Reading a minibinder's interface with a Caulobacter DUF7674 protein

A tyrosine stands on a helix of the target, beside a proline and among acidic side chains. The target is a DUF7674 domain-containing protein from an unclassified Caulobacter, possibly just one domain of it, and the binder is a 69-residue minibinder that meets it through helices 1 and 3.

Target sequence: MSDLHRSEHRLFEALIQADGALKATVEENRDDAGELLEYPYLGDVASYVAGLANSAEGQGSLNAILAALEDALDGDEHVTNLVCVGFLEMLKANGGLATVRARFGPRLGFWADTV

Starting binder: MSESDRREFKRLIQEAMKPRDPEAIAEVLEKMLALIKSHSGSLSDDERREYLQVIDVLSRRAYERRRRR

Predicted structure:
């Protein structure tokens, strides 16, 4: 239990380091108790990524965000589910997956083929 | 929609995305649709489209889990 939460916290920190704009996205996804709602948060990250993909100025942030997601896929089953369900399925639904698929590392690419 | 309503919608997304009883997911989806319907006059076309897209993703997941049973 606590190890699962620690792994996802590392991902959330890495995402903010990749693009500071995601600090506001985190705050938009807190519940009344102040706890992060990680699944809709990753859905909003997917929307943000899709927007960056269509922006010439956003390419650095796009690559950094994708690298953070790639590094998080280290075998932890909970984090893997979070990335697949929260990020990849939403990215597919919003059309962004086809646009950014070529930038995926091997772990992210493997799981993208399953959604 | 108010901030409170947006938080409730996000809470419902979280509840539906955690793997659990498929019947519980269907109940959550009904609540999400009701929330959208009750605010249909205050949602922009883009906002409504985005919210329904989320519901569509979750509906497909719920259907796929039932089919595996």
């Amino acid at each position: 239990m606590s190890d699962l939460h620690r792994s996802e916290h590392r991902l959330f920190e890495a995402l903010i380091q990749a693009d500071g704009a995601l600090k506001a996205t985190v705050e938009e996804n807190r519940d009344d108790a102040g706890e992060l709602l990680e699944y809709p948060y990753l859905g909003d990250v997917a929307s943000y990524v899709a927007g960056l993909a269509n922006s010439a100025e956003g390419q650095g942030s796009l690559n950094a965000i994708l690298a953070a997601l790639e590094d998080a896929l280290d075998g932890d089953e909970h984090v893997t589910n979070l990335v697949c369900v929260g990020f990849l399925e939403m990215l597919k639904a919003n059309g962004g997956l086809a646009t950014v698929r070529a930038r995926f590392g091997p772990r992210l690419g493997f799981w993208a083929d399953t959604v | 929609m108010s901030e409170s309503d947006r938080r409730e919608f996000k809470r419902l997304i979280q509840e539906a995305m955690k793997p659990r009883d498929p019947e519980a997911i269907a109940e959550v989806l009904e609540k999400m649709l009701a929330l959208i319907k009750s605010h249909s006059g205050s949602l922009s076309d883009d906002e409504r489209r985005e919210y329904l897209q989320v519901i569509d993703v979750l509906s497909r997941r719920a259907y796929e889990r039932r089919r595996r049973r």

All structures and binding effects here come from computation, with nothing measured. Each variant is made from, and compared with, the incumbent, meaning the best design so far. Edits are always in the binder, and target residues are identified as such.

How does K10R/R11I look for binding? Prediction: unremarkable, with binding about unchanged. On helix 1, arginine at 10 keeps lysine's contacts with target N29 and P40, but trades the salt bridge to target D44 for a hydrogen bond to the target's E28 backbone. I11 rests against target L37, which R11 only grazed. Gains and losses may cancel, and neither edit is kept.

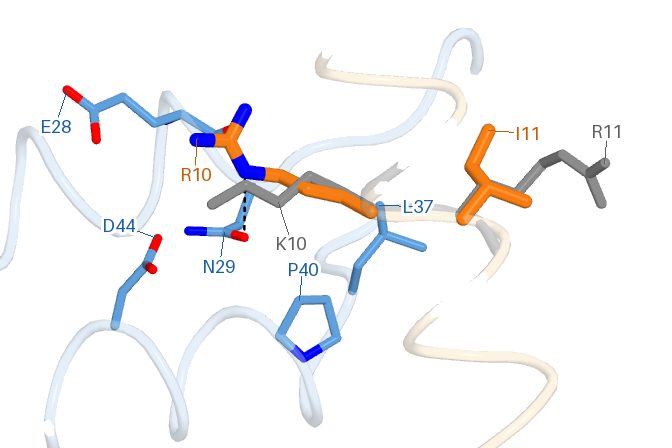
K10R/R11I near target E28, N29, L37, P40 and D44, with old side chains gray, new ones orange and target residues blue. Throughout, dashed lines are the polar contacts of just the one model drawn; the discussion ignores those that don't recur across predictions.

Does R61Q compromise binding? Prediction: no, it strengthens it greatly. On helix 3, R61 lies against target V85 and E89. Glutamine hydrogen-bonds to both the V85 backbone and E89, which plausibly outweighs the contacts that binder Q53 and V54 lose with target N94 and M90. This variant becomes the incumbent.

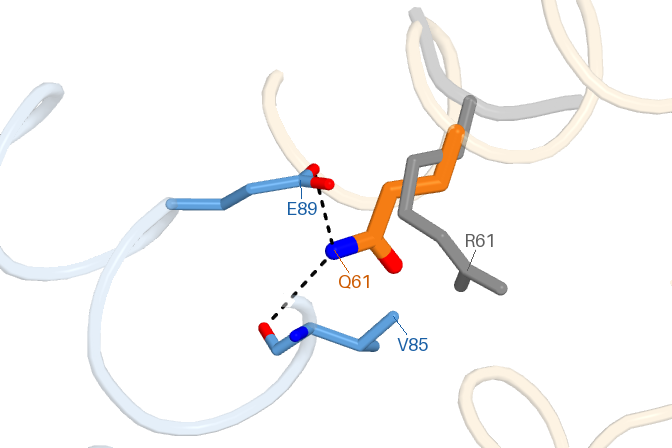
R61Q beside target V85 and E89.

Does Q53N weaken or strengthen binding? Prediction: neither; it is about steady. Q53, on helix 3, donates a hydrogen bond to the backbone of target A93. Asparagine, one carbon shorter, holds no lasting contact, while binder M17 gains one with target G86. The lost bond seems dispensable in this design, and the incumbent stays.

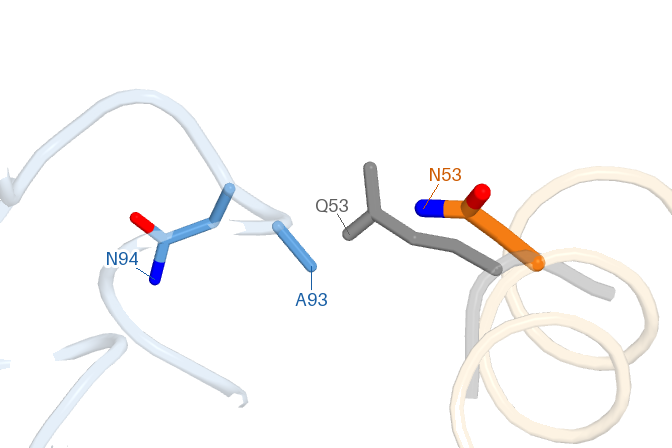
Q53N beside target A93 and N94.

In which direction does I13Q/Q61R push binding? Prediction: upward. Q13, on helix 1, lies against target P40 as isoleucine did. The restored R61 gives up glutamine's hydrogen bonds and touches target V85. Binder K10 gains a hydrogen bond to the target's E28 backbone, and binder Q53 and V54 regain target N94 and M90, though Q53 loses its backbone bond. This new incumbent differs from the start only by I13Q, so that edit accounts for its lead over the start, perhaps by subtly reseating the helices.

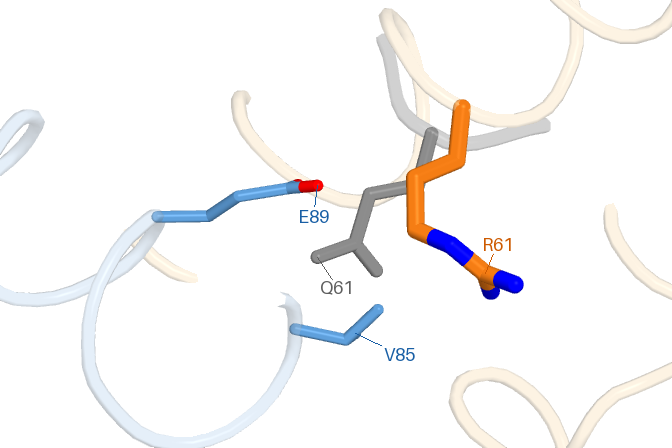
The Q61R edit beside target V85 and E89.

Could you tell me whether R61A improves affinity? Prediction: no, affinity drops sharply. Alanine loses target V85 and only brushes target E89, and binder K10, M17 and Q53 each shed a contact. Since arginine and glutamine both serve here, the position seems to need reach more than charge. R61 stays.

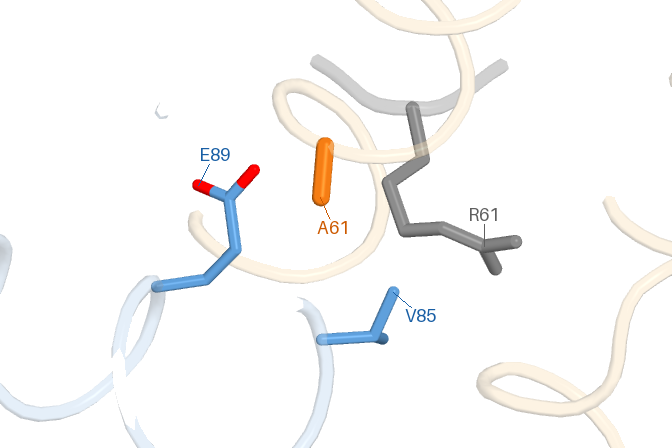
R61A beside target V85 and E89.

Would R11D be preferred over the incumbent for engaging the target? Prediction: no, the incumbent binds far better. Arginine only grazes target L37, and aspartate only grazes target L37 and D31, so direct contacts explain little. A negative charge near the target's acidic D31 and D32 may be repelled, which would fit the earlier tolerance of a variant carrying neutral isoleucine here.

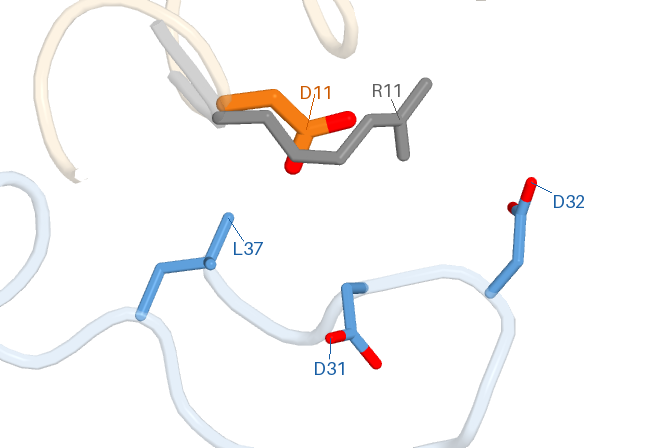
R11D near target D31, D32 and L37.

How does Q14M look for binding? Prediction: very poor; binding deteriorates badly. Q14, on helix 1, nestles among target L37, Y39 and P40, hydrogen-bonding to the E38 side chain and the backbone of E38 and Y39. Methionine keeps the packing but makes none of these bonds, and binder K18 loses target Y39. The amide appears to be what matters, and Q14 stays.

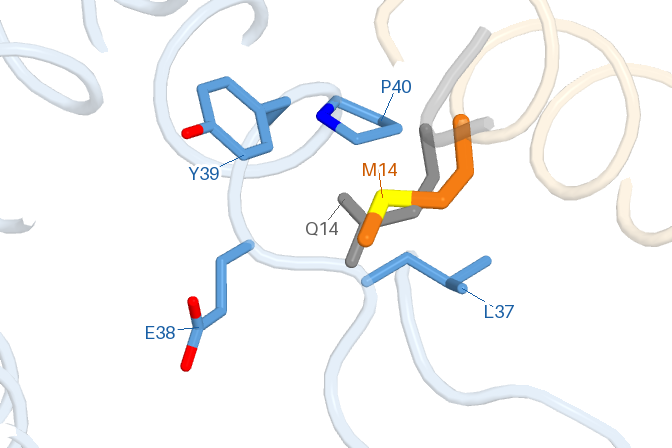
Q14M among target L37, E38, Y39 and P40.

Does K10H/V54F compromise binding? Prediction: yes, severely. The binder adopts a different pose, in which neither new residue holds a lasting contact. Gone are K10's links to target E28, N29, P40 and D44, and V54's contact from helix 3 with target M90. Histidine may be too short and weakly charged, or phenylalanine too bulky, but the pair cannot be separated. Neither is kept.

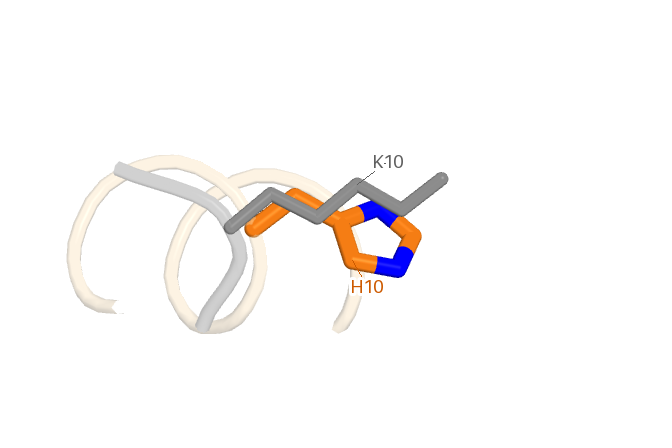
K10H, with the old binder laid onto the new pose and no target residue close enough to draw.

Does Q53S weaken or strengthen binding? Prediction: it weakens it. In this incumbent, Q53 rests against target A93 and N94. Serine scarcely reaches A93, and binder V57 loses target E89. A short side chain probably leaves this edge of the interface unsupported, so Q53 stays.

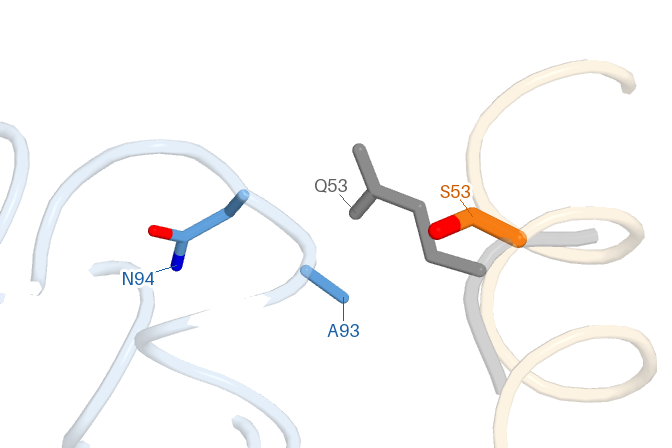
Q53S beside target A93 and N94.

In which direction does V57M push binding? Prediction: downward. Valine, on helix 3, fits against target E89 and M90, whereas methionine exchanges M90 for target A93. Binder R61 gains a salt bridge to E89 and binder Q53 a bond to the A93 backbone, but binder M17 loses M90 and K10 its bond to target E28. The longer side chain may disturb the packing around M90 more than the new polar contacts repay. V57 stays.

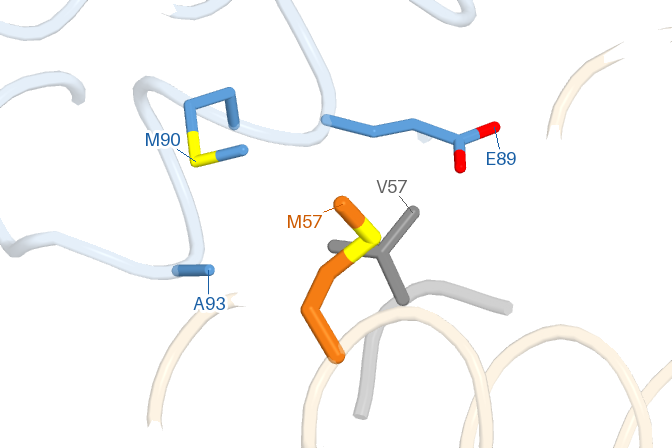
V57M among target E89, M90 and A93.

Could you tell me whether S4E/M17F improves affinity? Prediction: no, affinity drops sharply. Both edits lie on helix 1, where position 4 has no stable contact before or after. M17 touches target Y39, V85 and M90; phenylalanine loses M90, and binder Q14 and K18 lose their packing against Y39. The contacts point toward the ring, though this variant alone cannot assign blame. The incumbent stays.

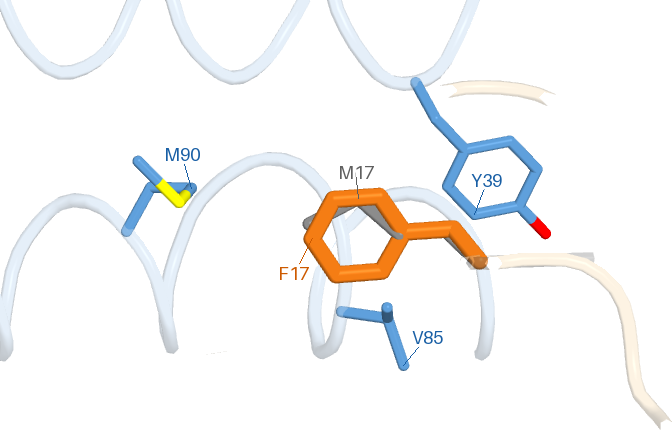
The M17F edit among target Y39, V85 and M90.

Would E50Y be preferred over the incumbent? Prediction: yes, it binds better. E50, on helix 3, has no lasting contact, while tyrosine lies against target M90. Aromatic rings pair well with methionine, and removing a negative charge near target D44 may also help. The incumbent now carries I13Q/E50Y.

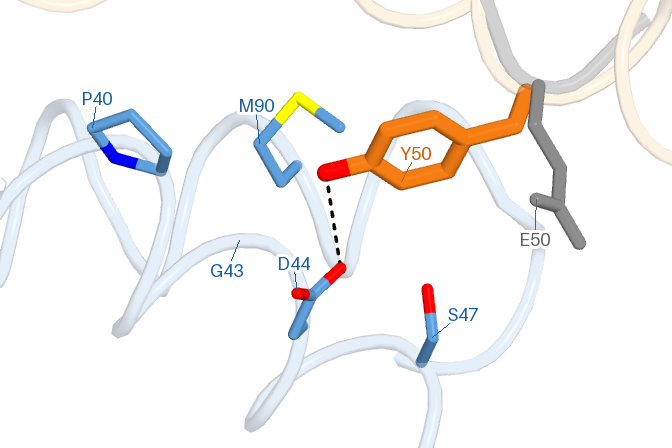
E50Y near target P40, G43, D44, S47 and M90.

How does K10L look for binding? Prediction: very poor; binding deteriorates badly. Lysine lies along target N29 and P40, hydrogen-bonds to N29 and the target's E28 backbone, and forms a salt bridge with target D44. With leucine, no reliable pose emerges. Its side chain can make none of those polar links, which suggests that they help locate the binder. K10 stays.

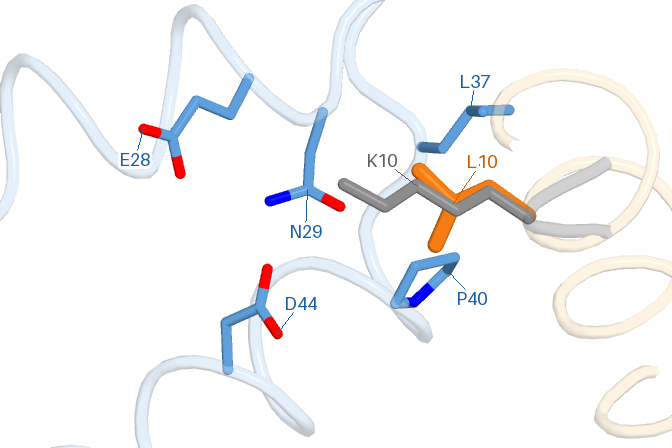
K10L laid onto the earlier design's pose, near target E28, N29, L37, P40 and D44.

Does R7K compromise binding? Prediction: no, binding is essentially intact. Either residue reaches from helix 1 to form a salt bridge with D32 in a target loop, so a positive charge on a long side chain seems sufficient. With no clear gain, the incumbent keeps R7.

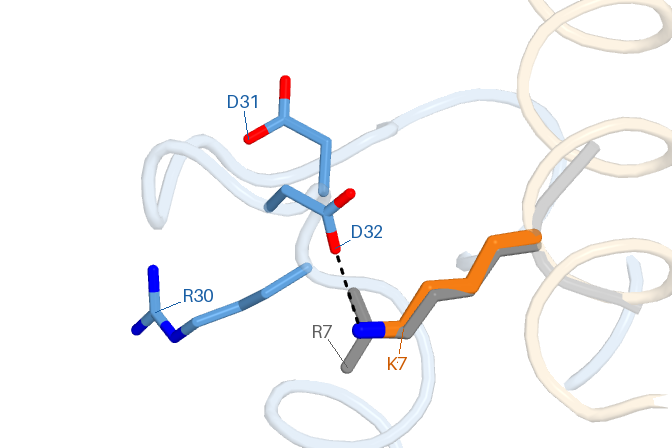
R7K beside target R30, D31 and D32.

Does M17F alone weaken or strengthen binding? Prediction: it weakens it greatly. Phenylalanine touches target Y39, V85 and M90 just as methionine does, but binder Q14 loses its packing against Y39, and P19, in the binder's loop, loses target N81. The rigid ring probably displaces neighbours where flexible methionine accommodates them. This edit could by itself explain the S4E/M17F result, and M17 stays.

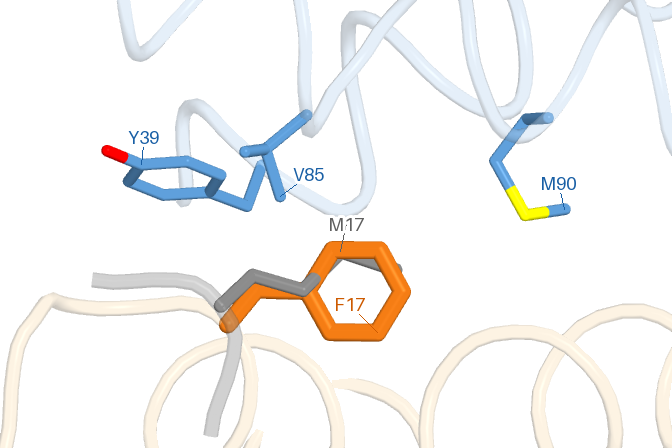
M17F among target Y39, V85 and M90.

In which direction does R7K/M17F push binding? Prediction: steeply downward. K7 keeps the salt bridge to target D32. F17 adds target G86 to methionine's partners, yet binder K18 and P19 lose target Y39 and N81. The single edits point to M17F as the cause, and its extra contact brings no rescue. Neither edit is kept.

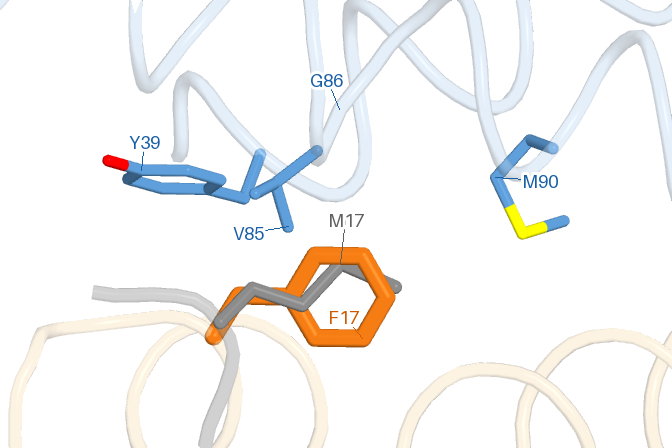
The M17F edit among target Y39, V85, G86 and M90.

Could you tell me whether K10L/Q53N improves affinity? Prediction: no, affinity drops sharply. The variant finds no dependable pose to compare with the incumbent's, where K10 holds target E28, N29, P40 and D44, and Q53 meets target A93 and N94. K10L alone had the same effect, so this says little about Q53N. The incumbent stays.

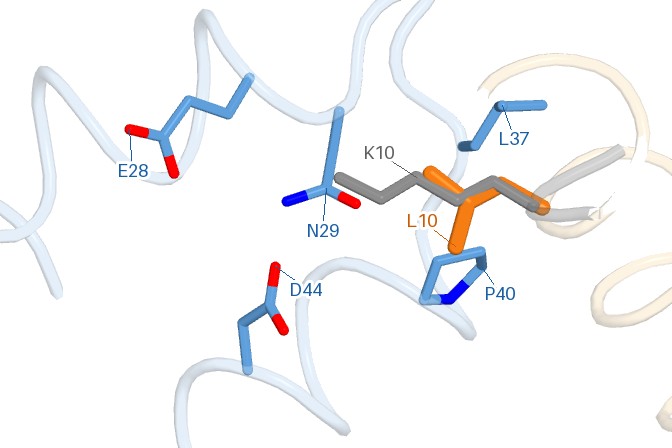
The K10L edit laid onto the earlier design's pose, near target E28, N29, L37, P40 and D44.

Would Q53N alone be preferred over the present incumbent? Prediction: no, the incumbent binds far better. Asparagine loses target N94 and only skims target A93. Binder M17 loses target M90, although binder R61 gains a salt bridge to target E89. The same edit was neutral in the R61Q design, where Q53 sat differently, so its cost evidently depends on the surrounding design.

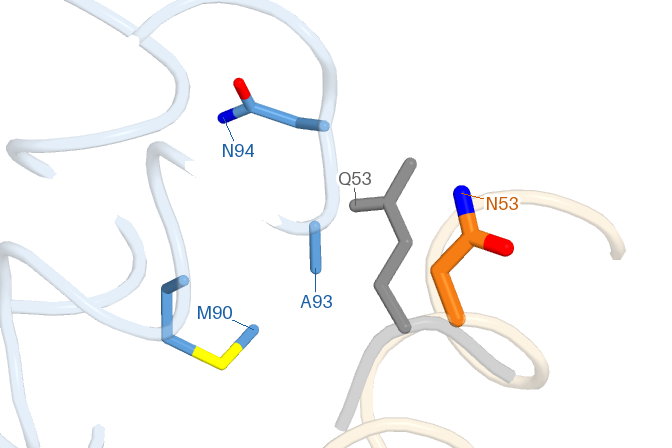
Q53N near target M90, A93 and N94.

How does R7K/Q53N look for binding? Prediction: poor; binding deteriorates. K7 preserves the salt bridge to target D32, while N53 rests against target A93 but misses N94. Retaining A93 may explain why the loss is smaller than with Q53N alone, though the contacts do not show how distant K7 would help. The incumbent stays.

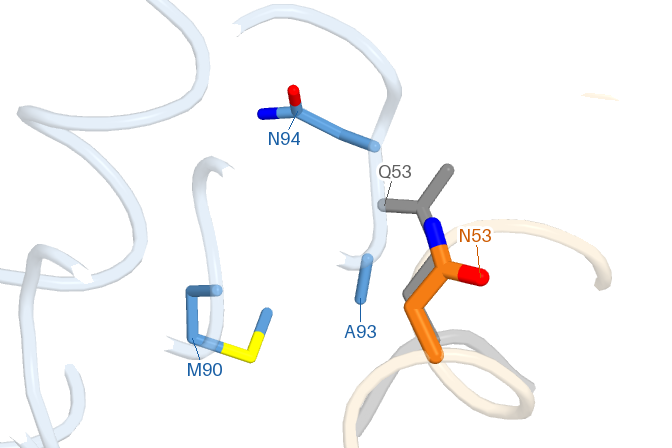
The Q53N edit near target M90, A93 and N94.

The best design overall is I13Q/E50Y, predicted to bind far better than the start, with a confidently modelled interface.

Final binder: MSESDRREFKRLQQEAMKPRDPEAIAEVLEKMLALIKSHSGSLSDDERRYYLQVIDVLSRRAYERRRRR

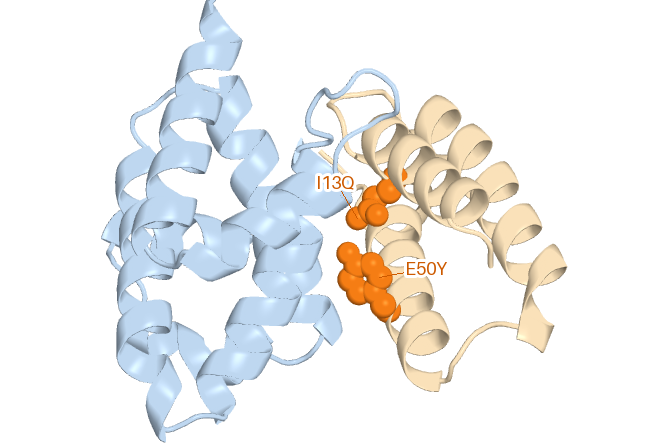
The final complex, with the target pale blue, the binder pale orange and side chains that differ from the start as orange spheres.

On binder helix 1, the predictions favor a long, positive side chain at 10 for the target's E28, N29 and D44, and glutamine at 14 to hydrogen-bond with target E38 and Y39. They prefer glutamine to isoleucine at 13, beside target P40, and flexible methionine at 17, among target Y39, V85 and M90. Either arginine or lysine at 7 serves target D32.

On helix 3, they favor surrounding target M90 with tyrosine at 50 and compact valine at 57, alongside the retained valine at 54. Position 53 does best with glutamine's reach toward target A93 and N94, and 61 with arginine or glutamine extending to target V85.

The predictions argue against leucine at 10, aspartate at 11, methionine at 14 or 57, phenylalanine at 17, the K10H/V54F pair, and short side chains at 53 or 61. They also discourage judging an edit by its own new contacts, since an added contact often comes with losses among the neighbours.